Tuning a nanobody against a Bacteroidota response regulator

The target is a response regulator from Bacteroidota: MRTILLLEDDDAIREVIHLILEEENYNVISFRTVSDFSERDKSINADLFLLDVMLPDGSGLDVCEQIKSVQSTPILVMSAHASLKDIQSKCRPSNFIQKPFDIENLLKQIKAHLVQ

The starting nanobody, numbered sequentially like the target and not by an antibody scheme: QVQLVESGGGLVQPGGSLRLSCAASGFPLRRYNANWVRQPPGKGLEWVSGIRVVGPPTTYADSVEGRFTIIRDNDKKMVYLQMTSLKTEDTAVYYCAKDTIIITDNGVEYIPTGSEGQGTQVTVSS

This is the structural model for those sequences.
């Protein structure tokens, strides 16, 4: 079972994504804030990170940069206003998904980045 | 693969009954609102009935209310449309559809969509 770490502050968005990914047989661990994410149990072996850019206590792009400094795990970034070019100037995620988006597109992106 | 496959159509007389089936696969049906839409001959799609994730109330177009019942079976991944008191005006290709779930900047939107499958033909004629 593959493990996805979700960082998203909006309660409705976080809940819908969490539940739909669990129905797709992923193990999902979700966080509301950069602080909660930073204090996570690092023994958890994440297969993919799913990060929102806008968070109440920071940026998902800074989190993306920190993750990439220590591991090669796929990172997908969700953003309302940033272009791929702007995101890539700060962090080189595996891909980004611009809001608004169909959740089925998110599912396709996740499957595409999970090997095996 | 996301699939919705309709079946159960046929030729019936006015006043008759039919039960349409929709088999869902490749997605978690219980997390989606489901709908029946239909396309009468030479016309565009019209919405017939809907059932939400949270359950009741089921909803119906005025033209079918009291005659049609939408039913969801999440364990079998099926949606049904029980049709009674059929009229010639009910002649159409019937499609099963799920709502589109859109993640926005401000939350989640559920948008009814048109058909994805081939549909099932219902013909009401004497």
């Amino acid at each position: 079972m593959r493990t996805i770490l979700l960082l998203e502050d909006d309660d409705a968005i976080r809940e819908v994504i969490h539940l739909i990914l669990e129905e797709e047989n992923y193990n999902v661990i979700s966080f509301r804030t950069v602080s909660d994410f930073s204090e996570r149990d690092k023994s958890i072996n994440a297969d993919l990170f799913l990060l929102d850019v806008m968070l109440p206590d920071g940026s998902g792009l800074d989190v993306c940069e920190q993750i990439k400094s220590v591991q090669s795990t796929p990172i997908l970034v969700m953003s309302a206003h940033a272009s791929l070019k702007d995101i890539q100037s700060k962090c080189r995620p595996s891909n980004f998904i611009q809001k608004p988006f169909d959740i089925e597109n998110l599912l396709k992106q996740i499957k595409a980045h999970l090997v095996q | 693969q996301v699939q919705l496959v309709e079946s159960g159509g046929g030729l019936v007389q006015p006043g008759g009954s039919l039960r349409l089936s929709c088999a869902a696969s490749g997605f978690p049906l219980r997390r989606y609102n489901a709908n029946w839409v239909r396309q009468p001959p030479g016309k565009g799609l019209e919405w017939v009935s809907g059932i939400r994730v949270v359950g009741p109330p089921t909803t119906y177009a005025d033209s079918v209310e009291g005659r049609f019942t939408i039913i969801r079976d999440n364990d079998k991944k099926m949606v049904y449309l029980q049709m009674t008191s059929l009229k010639t005006e009910d002649t159409a290709v019937y499609y099963c559809a799920k709502d589109t779930i859109i993640i926005t900047d401000n939350g989640v939107e559920y948008i009814p969509t048109g058909s994805e499958g081939q549909g099932t033909q219902v013909t009401v004629s004497s």

All structures and binding changes here are computed predictions, not laboratory observations.

Q: What do I101->W and T104->E do to the starting binder?

A: The mutant ranks far worse and is dropped. Binder I101 originally rests against target I103 and shares a backbone hydrogen bond with it, while binder T104 grazes target I13, K99 and P100. The mutant cannot be placed reliably on the target. Tryptophan may be too bulky or glutamate too polar, but neither is tested alone.

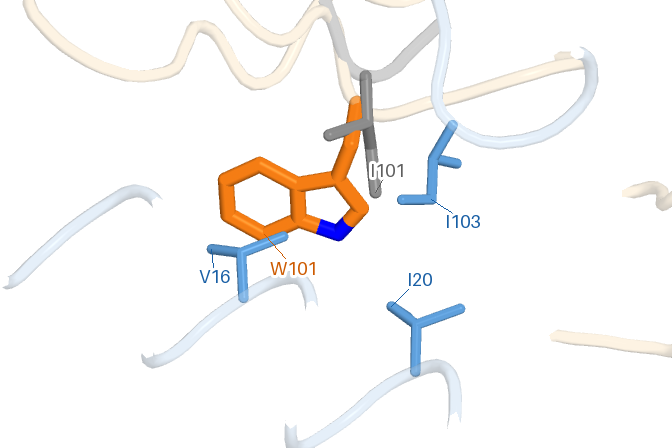
Binder I101->W near target V16, I20 and I103, with the old side chain gray, the new one orange and target residues blue. In every panel, a dashed line is a polar contact in that particular model; the description keeps to bonds found in a majority of the models.

Q: How does the binder fare with R31->W and V108->T?

A: Predicted binding is about the same, so the start is retained. Binder R31 lies against target I20 and forms a salt bridge with E23. W31 instead meets target E24, E104 and L107, with a hydrogen bond to E24, perhaps an even trade. Binder T108, shaped much like valine, keeps the contacts with target A12, I13 and V16.

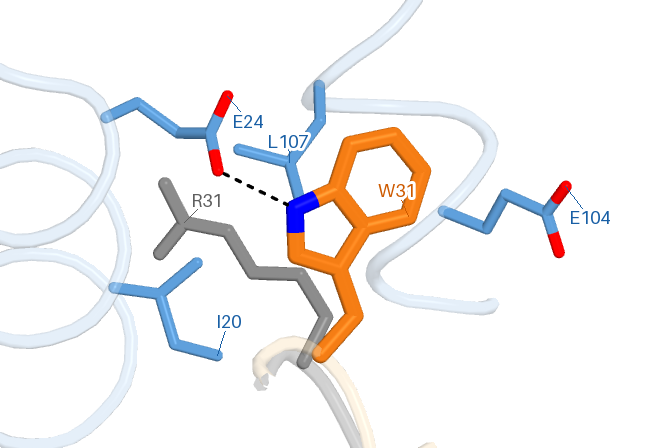
Binder R31->W with target I20, E24, E104 and L107, the old binder overlaid on the new pose.

Q: What if V108->T comes with F27->Y?

A: This mutant ranks worse than the start and is set aside. Binder F27 only brushes target E24, and Y27 makes no lasting contact. Binder T108 keeps target I13 and V16 but loses A12, while binder V54 gains target E15. Threonine may suit this nonpolar patch less well, though the previous mutant carries it without a net cost.

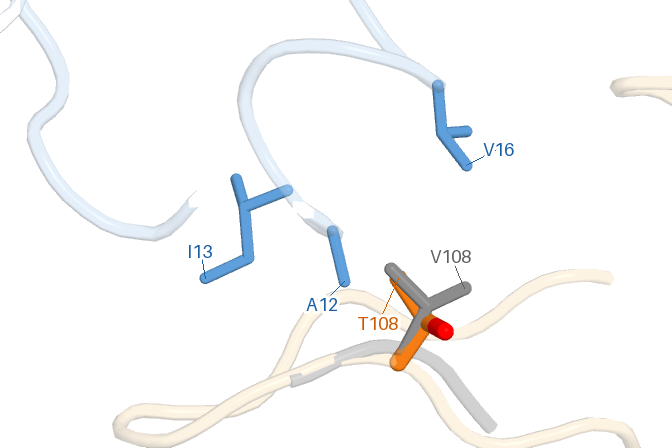
Binder V108->T beside target A12, I13 and V16.

Q: What does P56->G do alone?

A: The ranking hardly moves, and the start remains the best design so far. Glycine allows more backbone freedom than proline, but neither makes a steady target contact at binder position 56.

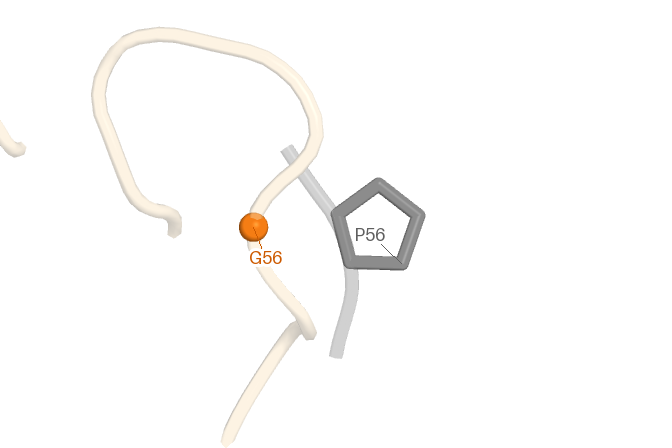
Binder P56->G, the old binder overlaid on the new pose, with no target residue close enough to draw.

Q: How about R31->H, P56->G and T113->D together?

A: Predicted binding is stronger, and all three swaps are carried forward. Binder position 31 leaves target I20 and E23 for E24, E104 and L107, where histidine hydrogen-bonds to both glutamates. Binder positions 56 and 113 have no steady target contact before or after.

Histidine has two ring nitrogens to tryptophan's one, and W31 bonds only to target E24. The added bond is a plausible source of the gain, but R31->H is not isolated.

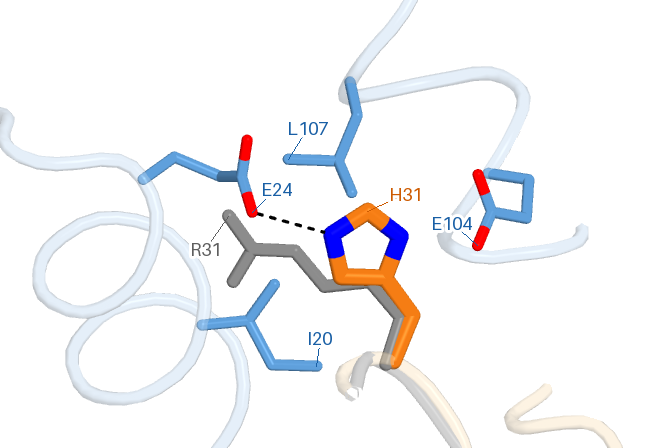
Binder R31->H with target I20, E24, E104 and L107, the old binder overlaid on the new pose.

Q: What follows from adding G114->V?

A: Predicted binding is essentially unchanged, so the swap is not kept. Neither glycine nor the larger valine engages the target from binder position 114.

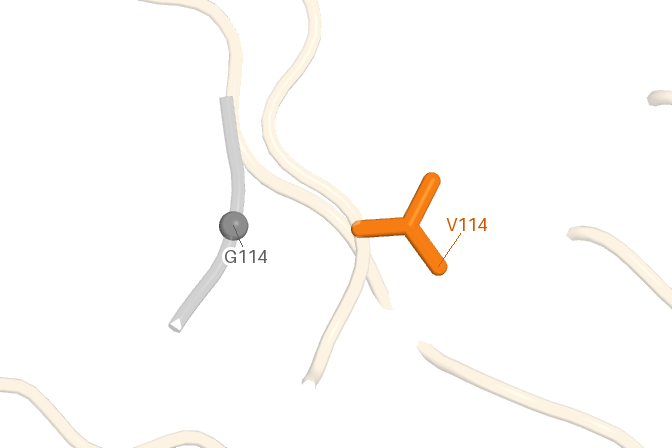
Binder G114->V, with no target residue near enough to show.

Q: What happens with H31->V and I103->L in the binder?

A: The mutant ranks worse than the best design so far and is discarded. Valine's side chain cannot hydrogen-bond, and binder V31 leaves target E24, E104 and L107 for L19 and I20. Binder L103 keeps the backbone bond to target F101 and the packing against target F101 and I103, but trades target I13 for I17.

Elsewhere, binder Y32 loses target E104 and binder V53 loses target I20. Binder P28 and R30 gain packing and a salt bridge, respectively, with target E23, and binder T104 reaches target P100. The lost histidine bonds may outweigh these gains, though leucine could share the blame.

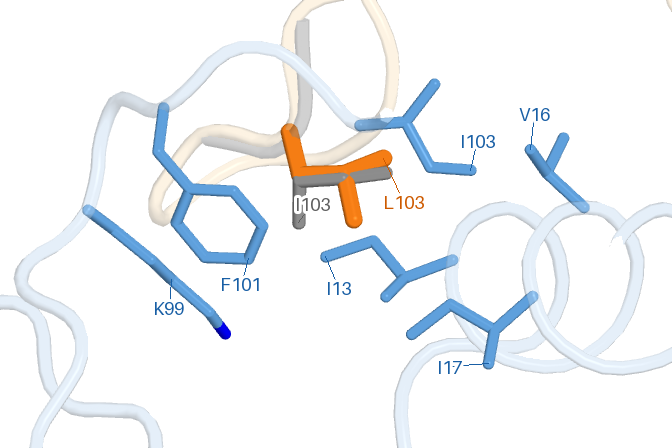
Binder I103->L among target I13, V16, I17, K99, F101 and I103.

Q: Where do P28->L, G107->K and Y110->P lead?

A: Predicted binding is weaker, and none is kept. Binder position 28 loses a faint contact with target E104, and binder position 110 loses one with target V16. Binder G107 skims target D10 and I13, whereas K107 skims only I13. Such light contacts explain little, but moving prolines and removing a glycine could reshape the loops.

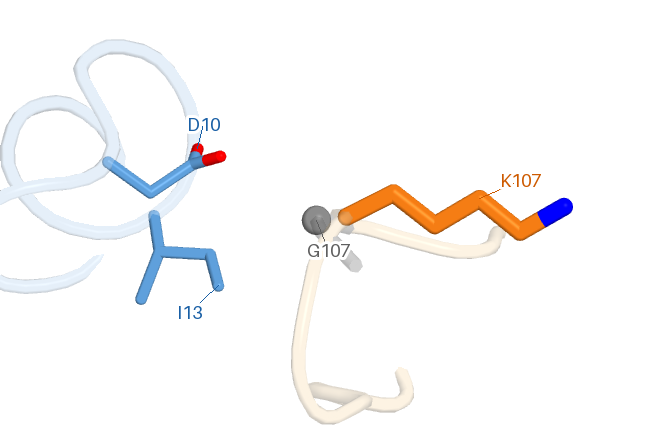
Binder G107->K near target D10 and I13.

Q: What is the effect of R30->Y with V54->W?

A: The pair ranks far worse and is dropped. Binder Y30 stays against target E23, as R30 does, and adds a hydrogen bond. Binder position 54 shifts from target L19, I20 and E23 to V16 and L19. Meanwhile binder H31 meets target I20 and loses its bonds to target E24 and E104. One or both aromatic rings may push the binder out of the position those bonds need.

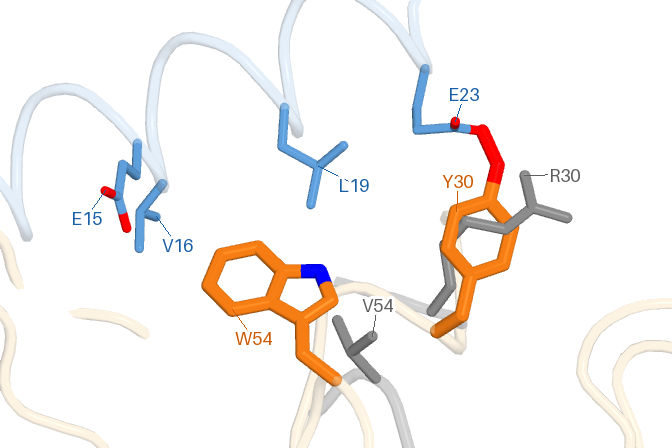
Binder V54->W and R30->Y with target E15, V16, L19 and E23, the old binder overlaid on the new pose.

Q: How does the binder respond to I103->Q and G107->P?

A: Predicted binding is far weaker, so neither swap stays. Binder I103 normally nestles against target I13, F101 and I103, with a backbone bond to F101, and binder G107 lightly touches target D10 and I13. The mutant has no trustworthy modelled placement. A polar amide probably suits that greasy patch poorly, and proline may also distort the loop.

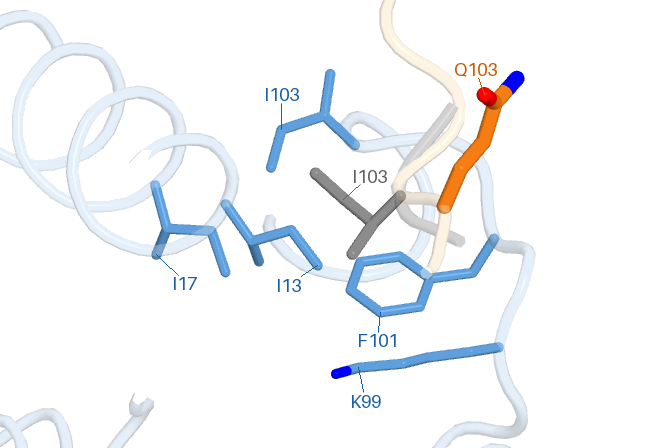
Binder I103->Q with target I13, I17, K99, F101 and I103.

Q: What about I103->F, D105->L and G107->R in the binder?

A: This mutant ranks worse, leaving the best design so far in place. Binder F103 keeps isoleucine's contacts and adds target V16 and I17. However, binder I102 loses target F101, and where binder D105 rests on target A80, L105 only grazes I13, A80 and K99. Binder R107 loses the faint touch on target D10. The ring may crowd its neighbours, or the other swaps may cost more than it brings.

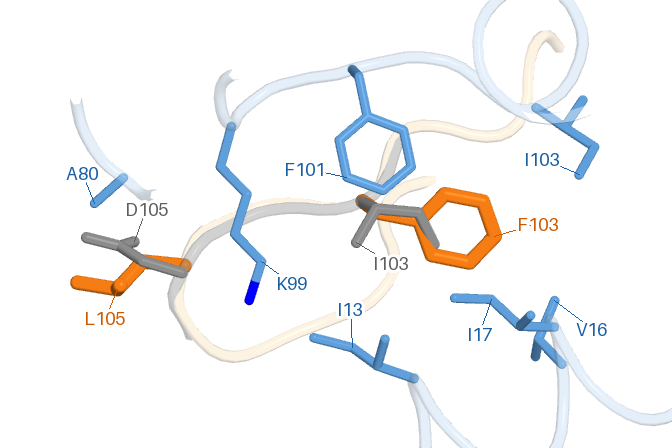
Binder I103->F and D105->L with target I13, V16, I17, A80, K99, F101 and I103.

Q: What does V53->A do alone?

A: It ranks better and becomes the best design so far. Binder V53 leans on target I20, while A53 has no steady contact, and binder T100 now meets target D102. This single swap earns the credit despite giving up a contact. The smaller side chain may let the binder's long loop settle more favorably.

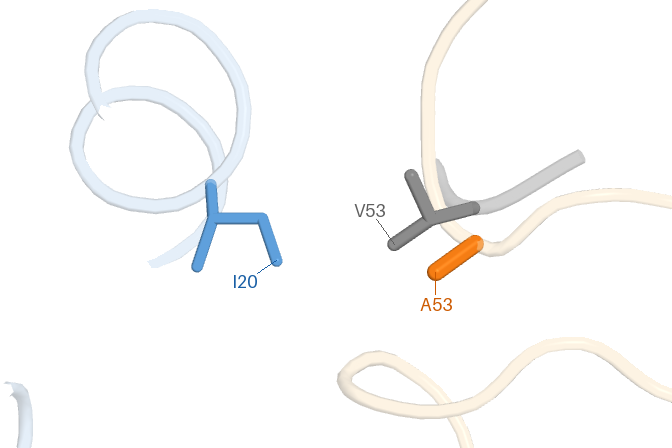
Binder V53->A beside target I20.

Q: And V54->I, next door?

A: Predicted binding is weaker, so valine stays. Binder V54 touches V16, L19 and I20 on a target helix, while I54 keeps only L19 and I20. Both side chains are nonpolar and branched, which suggests that the extra carbon spoils a close fit.

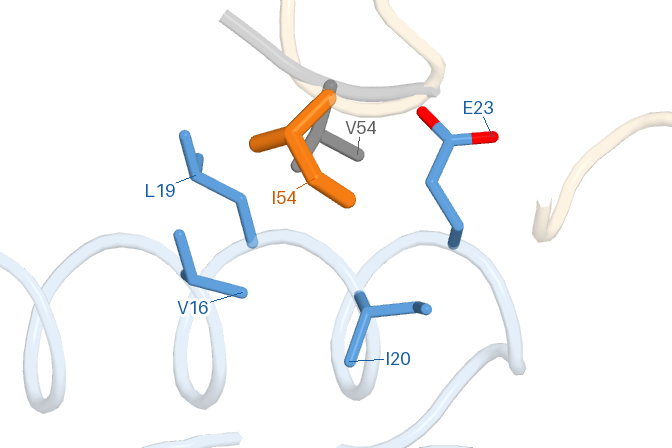
Binder V54->I with target V16, L19, I20 and E23.

Q: What comes of I111->E and P112->R?

A: The mutant ranks better, and both swaps join the best design so far. Neither binder position holds a target contact before or after, so contacts do not explain the gain. An indirect effect on loop shape is possible.

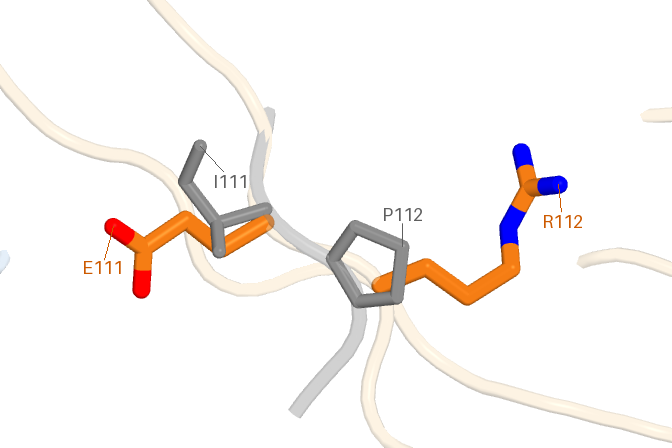
Binder I111->E and P112->R, with no target residue close enough to draw.

Q: How do H31->I and T104->Q fare?

A: Predicted binding is far weaker, and both are rejected. Like valine earlier, binder I31 moves to target L19 and I20, giving up the hydrogen bonds to target E24 and E104. Binder T104 sits against target P100, whereas Q104 merely brushes I13, K99 and P100.

Binder R30 switches its salt bridge from target E24 to E23, which binder P28 now touches. Binder Y32 loses target E104, and binder V54 loses target L19. The repeated pattern suggests that position 31 helps orient the binder, though both nonpolar replacements come with another swap.

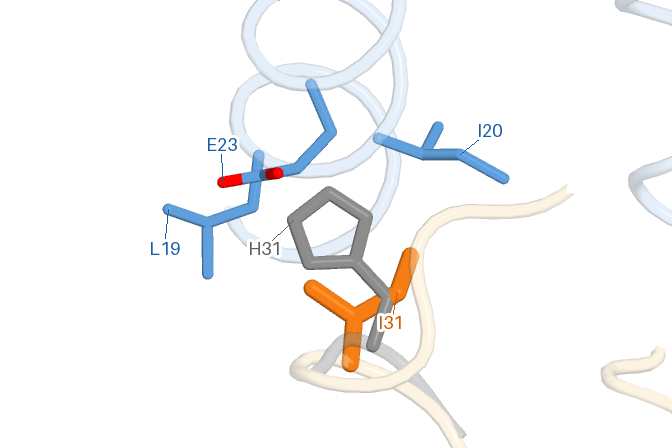
Binder H31->I with target L19, I20 and E23, the old binder overlaid on the new pose.

The best design overall ranks far better than the start and has a confidently predicted interface. It carries R31->H, V53->A, P56->G, I111->E, P112->R and T113->D: QVQLVESGGGLVQPGGSLRLSCAASGFPLRHYNANWVRQPPGKGLEWVSGIRAVGGPTTYADSVEGRFTIIRDNDKKMVYLQMTSLKTEDTAVYYCAKDTIIITDNGVEYERDGSEGQGTQVTVSS

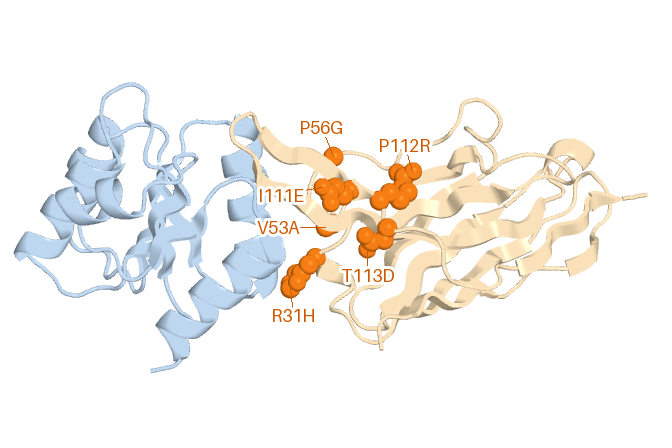
The whole final complex, target pale blue and binder pale orange, with side chains that differ from the start as orange spheres.

Against this target, the predictions favor a nonpolar stretch at binder I101, I102 and I103, lying along target F101, D102 and I103 and held by backbone hydrogen bonds. Binder T100, T104 and D105 flank it, meeting target D102, P100 and A80, respectively. Compact nonpolar side chains cover the nearby target helix, with binder V108 on target A12, I13 and V16, and binder V54 on target V16, L19 and I20. At binder position 53, alanine is preferred to valine.

At the target's acidic edge, the predictions favor hydrogen-bond donors and positive charge: binder H31 bridges target E24 and E104, supported by binder R30 and Y32. Binder E111 and R112 are favored as a pair, without steady target contact.

The predictions argue against enlarging binder V54. Less certainly, because these swaps come in combinations, they also argue against aliphatic residues at binder position 31, tryptophan at 101, replacing binder I103, longer side chains at 104, and replacing binder G107.